# Designing an antibody Fv against a YruB-family glutaredoxin-like protein

Target, a YruB-family glutaredoxin-like protein: MTESSVQNQASEISTVKVYSTPVCPYCQMAKDFLKKNNIAYQEIDVSKNEQSFQEMVQRSGQMGVPVLDVKGTIVVGFNRRAIAQLLDIQLDL

Starting Fv, with heavy and light chains each numbered sequentially: VH: EVQLVESGGGLVQPGGSLRLSCAASGYTFSDYAIHWVRQAPGKGLEWIGGINPRFGITIFSPKFKGRFTISADTSKNTAYLQMNSLRAEDTAVYYCARELYVSYFDYWGQGTLVTVSS VL: DIQMTQSPSSLSASVGDRVTITCRASSSEIVFPVHWYQQKPGKAPKLLIYSDSYLQSGVPSRFSGSRSGTDFTLTISSLQPEDFATYYCQQSYRYSTFGQGTKVEIK

The two are predicted to dock like this:
Amino acid sequence: MTESSVQNQASEISTVKVYSTPVCPYCQMAKDFLKKNNIAYQEIDVSKNEQSFQEMVQRSGQMGVPVLDVKGTIVVGFNRRAIAQLLDIQLDL
Amino acid sequence: EVQLVESGGGLVQPGGSLRLSCAASGYTFSDYAIHWVRQAPGKGLEWIGGINPRFGITIFSPKFKGRFTISADTSKNTAYLQMNSLRAEDTAVYYCARELYVSYFDYWGQGTLVTVSS
Amino acid sequence: DIQMTQSPSSLSASVGDRVTITCRASSSEIVFPVHWYQQKPGKAPKLLIYSDSYLQSGVPSRFSGSRSGTDFTLTISSLQPEDFATYYCQQSYRYSTFGQGTKVEIK
């Protein structure tokens, strides 16, 4: 196994994923929250890809966006407090 | 304005079948899921299942084990609930509801009554 | 599967009272939002609160929602005559599940 191959696997494992559609204001809110806190994420547009939509449904048990995969934990909807807890982000009270 | 109108309810004998319709208007039908929720007389809300009209992908409560199927016709902006092998306990008001982005149901129809009785 | 246990099943209150209704999720391992609906007799449910605490458009500000761990609450700060109804919580993690309902009656 090469050094490059090991680096790629680690990078892919550590990403946050955001399942979204273009017409989803709460998806934008979730993405804006991640950007504000300097969290890299992979956006998965489920509106145009049946396989991606099916993957989201299999992982979340429901069909709505956004769905976030935060280090392997599925977060349904834009739950700012839950995302912050999973990412060790301190929220202002 | 977003509207959902259910139809197709009525009286049916045990073992019979019935197809309910949910006609949608006021938004882009294929962009949102449609769900079916029922409520037996004097009882609470029970989720049945839903469909993404764009891809035809469905999800169901395990309780309904293939007795019910959900489909959609995007040319008619209409979702359907096909109910088979009906039993007395399937007597309920059947609602359709639109799913807005975060798995909640922001618009509901007024419901259609299904009565399963001899 | 996640079960939502709603309490109380019914309550009696007077106009002006503060009313609190609770849903408890059966598991804390999965992070998910809870939504709240109001239903009046003979009518379809109406969305009140989505994603724990956000007010749906047109819902009076006397309604609020909150979350603490697996406990989710709906609060009516000053009960009005039009608030006598049945209230349901909902989660949709793997399968949509409604609480059993709380009937709010006039005292």

All structures and outcomes here are computed predictions rather than laboratory measurements.

## Heavy CDR2, the CDR3 loops and target Phe53 to Phe78

Q: What do heavy I57F and V102M do to the starting design?

A: Predicted binding is improved, and this variant becomes the current lead. Heavy Phe57 keeps target Phe53 and Gln54 and trades Glu50 for Val57. Heavy Met102 retains valine's backbone hydrogen bond to target Val65 and contacts with Pro66 and Gly77, while also reaching Tyr26 and Phe78. Light Ile30 and Val31 newly engage target Ile74. Both larger side chains plausibly cover more nonpolar surface, though their contributions cannot be separated.

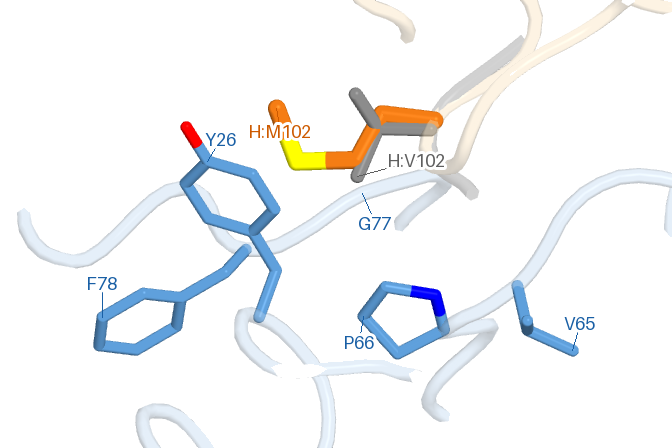
Heavy V102M, with the old side chain gray, the new one orange, and target Tyr26, Val65, Pro66, Gly77 and Phe78 blue. Throughout, dashed lines are the polar contacts of just the one model drawn; the text goes by what most predictions agree on, which may be fewer bonds.

Q: How does the lead respond to heavy G50R with light S92T?

A: The predicted effect is strongly negative, so neither is kept. Heavy Gly50 only grazes target Met63, whereas arginine forms a salt bridge with target Glu50 and meets Phe53. Light position 92 moves from faint contact with target Gly61 and Gln62 onto Met63. The binding pose changes, suggesting that the original arrangement cannot accommodate the added bulk.

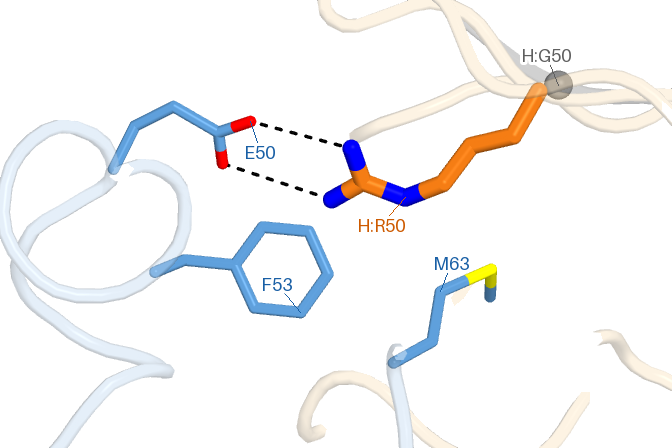
Heavy G50R near target Glu50, Phe53 and Met63, with the old binder laid onto the new pose.

Q: What follows from heavy E99L with light Y95G?

A: The predicted effect is positive, and both join the lead. Heavy position 99 exchanges a hydrogen bond to the target Gly64 backbone for contact with Met63, which heavy Ala33 now touches too. Leucine may suit that nonpolar neighbour better than a charge does. Light Gly95 preserves the backbone bond to target Gly61, while heavy Tyr101 loses its hydrogen bond to target Val23.

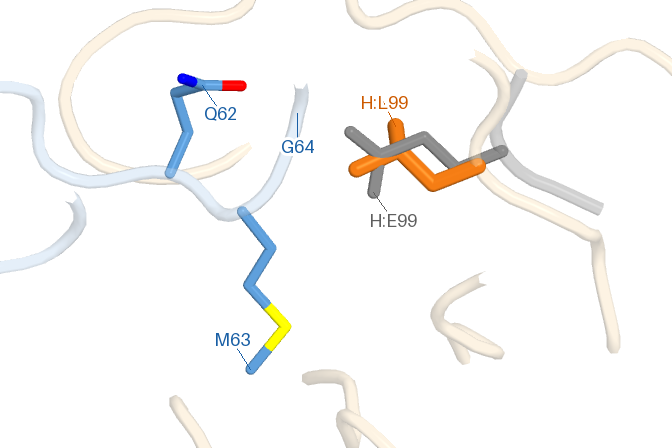
Heavy E99L beside target Gln62, Met63 and Gly64.

## Heavy position 101 and the light-chain loops

Q: What happens with heavy Y101F and Y104P plus light E29L?

A: Predicted binding is improved, and all three are carried forward. Without the hydroxyl, heavy Phe101 touches target Val23 instead of Tyr26, keeping Cys24, Pro25 and Val65. Light position 29 now brushes target Thr73 and Ile74, and light Phe32 gains target Val76. Heavy position 104 has no lasting contact either way, so proline might act through loop shape.

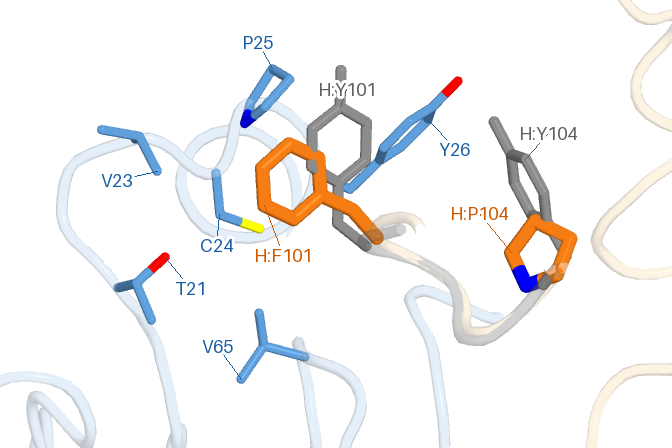
Heavy Y101F and Y104P, with target Val23, Cys24, Pro25, Tyr26 and Val65.

Q: How do heavy G56N and light F32L fare?

A: Predicted binding is essentially unchanged, and the lead stands. Heavy position 56 still has no stable target contact, and light Leu32 meets target Val76 as phenylalanine does. Heavy His35 gains target Met63 without evident net benefit.

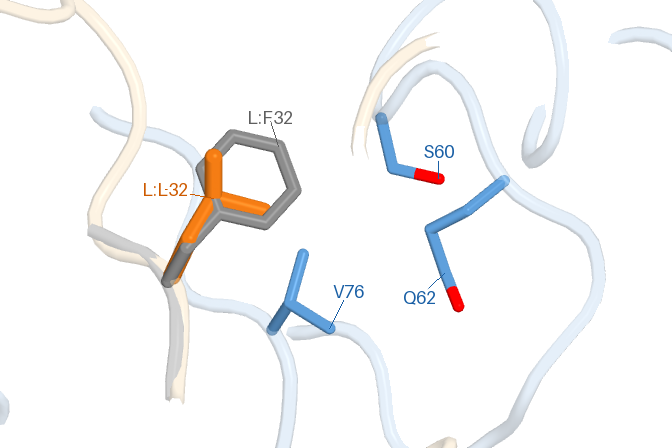
Light F32L near target Ser60, Gln62 and Val76.

Q: What about heavy F101Y with light P33Y and Y93H?

A: Predicted binding is sharply reduced, and the variant is dropped. Heavy Tyr101 swaps target Val23 for Tyr26. Light Tyr33 leaves target Val76 for Gly77, Asn79 and a hydrogen bond to the Phe78 backbone, and light Phe32 loses target Val76 too. Light His93 only skims target Ser60 and Gly61, where tyrosine sits firmly. Uncovering these surfaces may explain the loss, but no substitution is isolated.

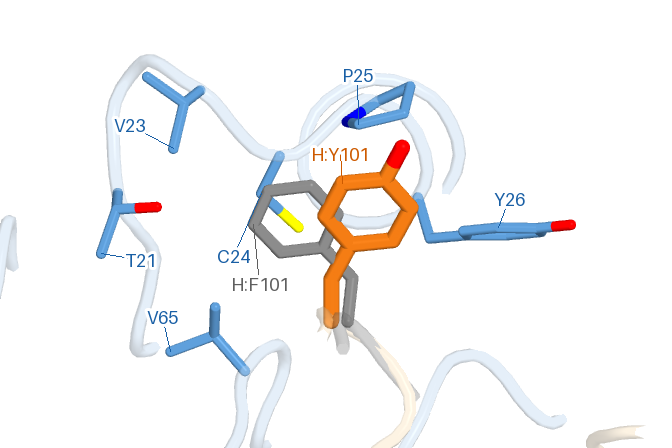
Heavy F101Y with target Val23, Cys24, Pro25, Tyr26 and Val65.

Q: What do heavy F101W and light S92A bring?

A: The predicted effect is about neutral, and neither is adopted. Heavy Trp101 keeps target Val23, Cys24 and Pro25, gaining Tyr26 but losing Val65. Light Ala92 has less contact with target Gln62 than serine has. The larger ring appears to fit without adding an advantage.

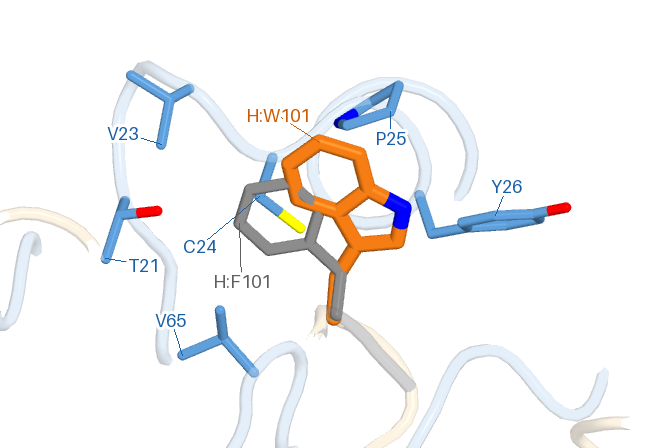
Heavy F101W with target Val23, Cys24, Pro25, Tyr26 and Val65.

## Around target Phe53 and Gly61

Q: How does heavy N52M combine with heavy F57I?

A: Predicted binding stays about the same, so the lead is retained. Heavy Met52 keeps target Phe53 but loses Met63, and heavy Ile57 returns from target Val57 to Glu50. Heavy Arg54 replaces its packing against target Ser47 with a hydrogen bond to that residue's backbone, and heavy Phe55 gains target Lys48. These exchanges may balance out.

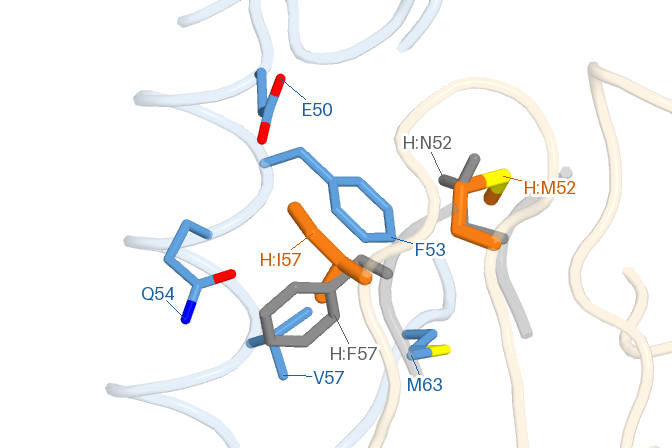
Heavy F57I and N52M near target Glu50, Phe53, Gln54, Val57 and Met63.

Q: What results from light S51N, Y54F and R94I?

A: There is little change in predicted binding, and none is kept. Two marginal contacts firm up: light Asn51 hydrogen-bonds to the target Phe78 backbone, and light Phe54 rests against target Tyr26. Light Ile94 keeps the backbone bond to target Gly61 and adds packing there. Heavy Phe101 loses target Val65, possibly offsetting these gains.

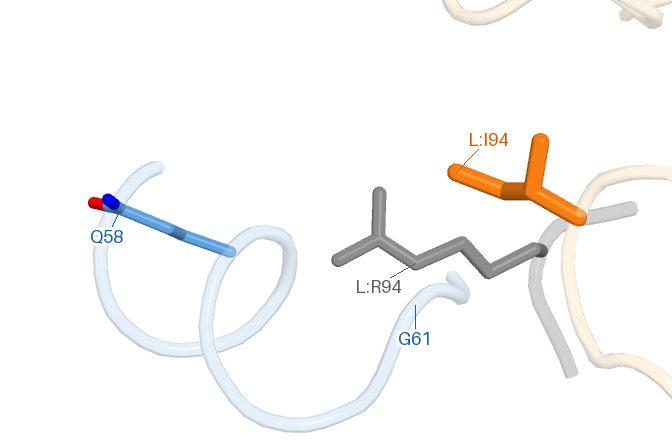
Light R94I beside target Gln58 and Gly61.

Q: What if heavy F57I and F101Y restore two starting residues?

A: Predicted binding is roughly unchanged, and the lead keeps both phenylalanines. Heavy Ile57 touches target Glu50 in place of Val57, and heavy Tyr101 touches target Tyr26 in place of Val23. Tyrosine seems tolerated here, which points toward the light-chain substitutions in the earlier loss with light P33Y and Y93H.

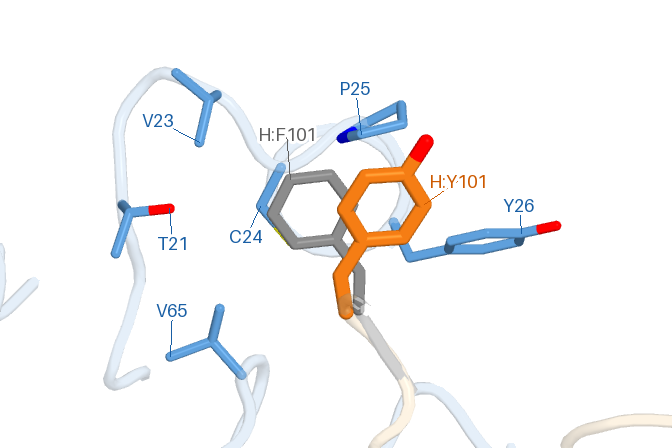
Heavy F101Y alongside target Val23, Cys24, Pro25, Tyr26 and Val65.

Q: How do heavy N52L and F55Y compare with the lead?

A: Their predicted effect is close to neutral, and both are set aside. Heavy Leu52 holds target Phe53 but loses Met63. Heavy Tyr55 stays against target Asn49, Glu50 and Phe53 and adds hydrogen bonds to the Val46, Ser47 and Asn49 backbones. Such bonds may merely replace those made with water.

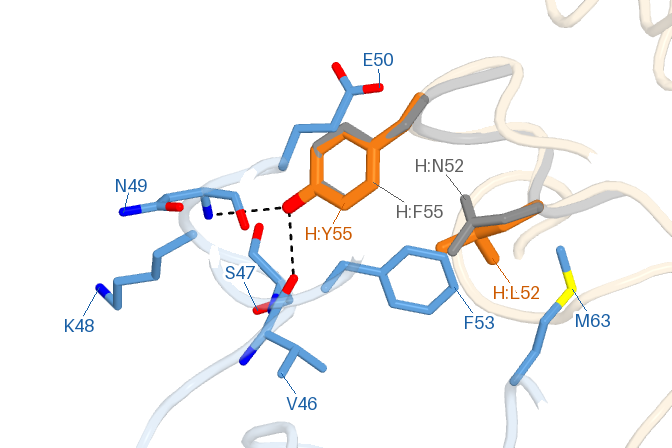
Heavy F55Y and N52L with target Val46 through Glu50, Phe53 and Met63.

Q: What comes of heavy I59Q with light I30T and S92Y?

A: Predicted binding holds about level, and the lead remains. Heavy Gln59 gives up target Met63 for a hydrogen bond to the Gly61 backbone. Light Thr30 loses target Ser60 and Ile74, while light Tyr92 keeps target Gln62 and bonds to the Met63 backbone. New polar contacts perhaps compensate for lost packing.

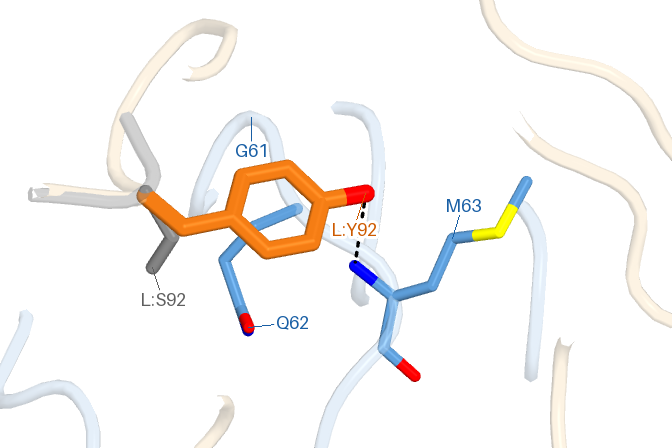
Light S92Y beside target Gly61, Gln62 and Met63.

## Heavy CDR3, light CDR1 and the target strand around Val76

Q: What is the effect of heavy M102L with light F32L?

A: Predicted binding is greatly reduced, and the variant is discarded. Heavy Leu102 keeps target Tyr26, Gly77 and the Val65 backbone bond, but loses Pro66 and Phe78. Light Leu32 still touches target Val76 and appears in an earlier neutral variant, so the shorter, branched side chain at heavy 102 is the likelier cause.

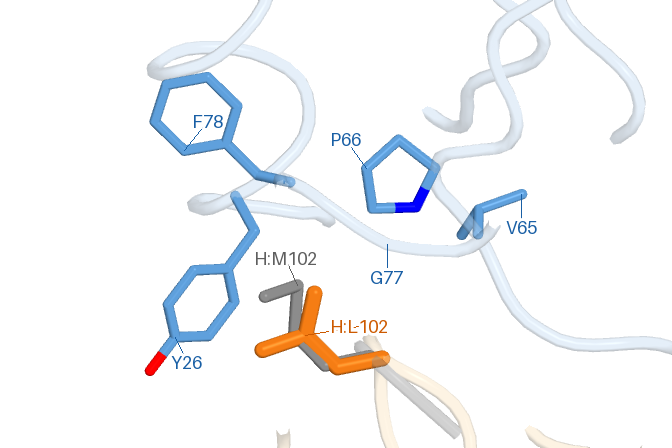
Heavy M102L with target Tyr26, Val65, Pro66, Gly77 and Phe78.

Q: How does heavy A33G fare alongside light V31L and R94W?

A: The predicted effect is negative, and the lead stays. Heavy Gly33 lacks alanine's methyl group and loses target Met63. Light Leu31 keeps target Val75 and the backbone bond to Val76, but loses the one to Ile74. Light Trp94 retains its backbone bond to target Gly61 and adds packing. Either lost contact could contribute.

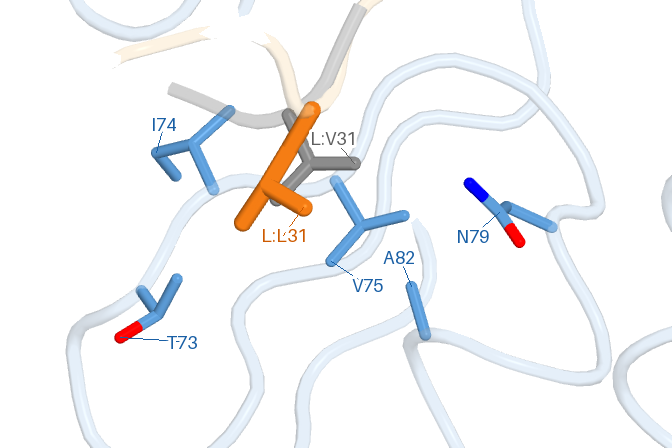
Light V31L near target Thr73, Ile74, Val75, Asn79 and Ala82.

Q: What happens when heavy L100G accompanies light F32L?

A: Predicted binding is improved, making this the current lead. Heavy position 100 has no persistent target contact before or after, and light position 32 keeps target Val76. The contacts do not explain the gain; glycine might let the loop settle more comfortably.

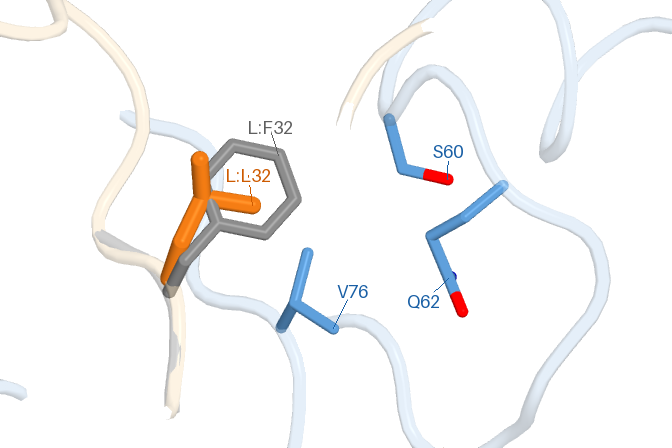
Light F32L with target Ser60, Gln62 and Val76.

Q: What do heavy L99F and S103T do?

A: The predicted effect is strongly negative, and neither is retained. Heavy Phe99 shifts from target Met63 to Gly64. Heavy Thr103 loses serine's hydrogen bond to target Gln62 and only grazes Tyr26. Light Gly95 gains a backbone bond to target Gly61, but heavy Met102 loses its bond to target Val65, and light Ile30 leaves target Ser60. The extra bulk may displace heavy CDR3.

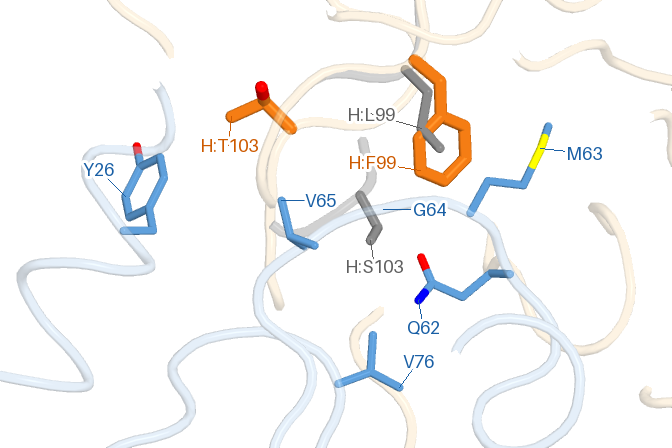
Heavy L99F and S103T with target Tyr26, Gln62, Met63, Gly64 and Val65.

Q: How does the lead respond to heavy M102Q with light P33E?

A: Predicted binding is reduced, so the lead stands. Heavy Gln102 adds a hydrogen bond to the target Phe78 backbone but loses Pro66. Light Glu33 leaves target Val76 to bond with Asn79. Light Ile30 moves from target Ser60 and Ile74 to Gln85 and Leu86, and light Val31 loses its bond to target Ile74. The new hydrogen bonds, including one from light Ser92 to target Gln62, apparently cannot make up for these losses.

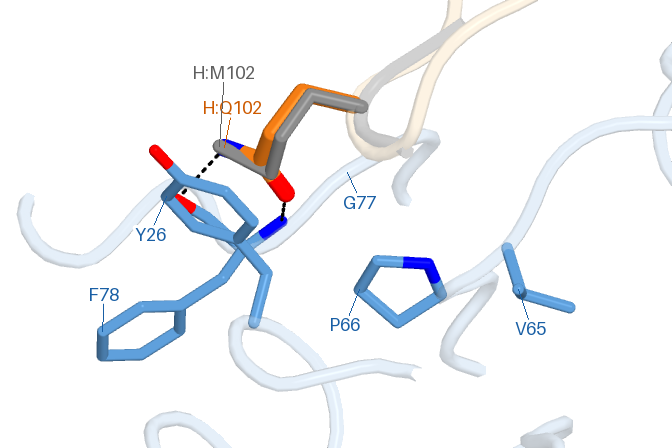
Heavy M102Q with target Tyr26, Val65, Pro66, Gly77 and Phe78.

## The whole interface

The best design carries heavy I57F, E99L, L100G, Y101F, V102M and Y104P with light E29L, F32L and Y95G. Its predicted binding is greatly improved over the start, and its interface is modelled with confidence.

Final sequence: VH: EVQLVESGGGLVQPGGSLRLSCAASGYTFSDYAIHWVRQAPGKGLEWIGGINPRFGFTIFSPKFKGRFTISADTSKNTAYLQMNSLRAEDTAVYYCARLGFMSPFDYWGQGTLVTVSS VL: DIQMTQSPSSLSASVGDRVTITCRASSSLIVLPVHWYQQKPGKAPKLLIYSDSYLQSGVPSRFSGSRSGTDFTLTISSLQPEDFATYYCQQSYRGSTFGQGTKVEIK

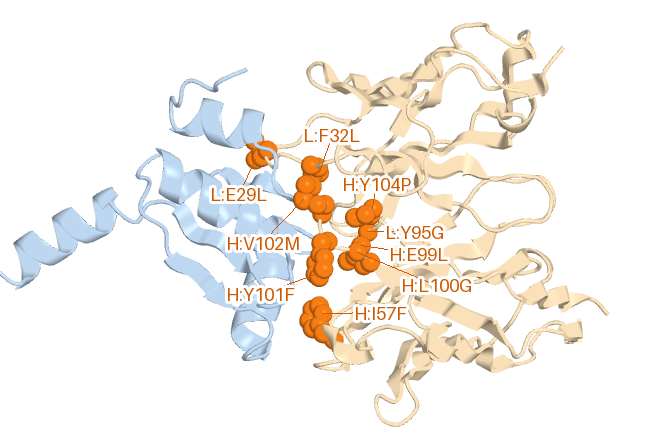
The final complex, with the target pale blue, the binder pale orange and side chains that differ from the start as orange spheres.

The predictions favor a long, flexible, nonpolar methionine at heavy 102, touching target Tyr26, Pro66, Gly77 and Phe78 while its backbone pairs with Val65. They also favor heavy Leu99 and Ala33 against target Met63, and a small polar serine at heavy 103 for target Gln62. Heavy 101 accepts several aromatic rings over target Cys24 and Pro25, and heavy 52, 55 and 57 tolerate varied side chains around target Phe53.

On the light chain, the favored arrangement pairs the Val31 backbone with target Ile74 and Val76. Nonpolar light Leu32 and Pro33 cover target Val76, and light Tyr93 lies against target Ser60 and Gly61.

Judging from combined substitutions, the predictions argue against added bulk at heavy 50, 99 and 103, leucine or glutamine at heavy 102, and large or charged residues at light 33. They favor preserving nonpolar packing and backbone pairing over adding side-chain hydrogen bonds.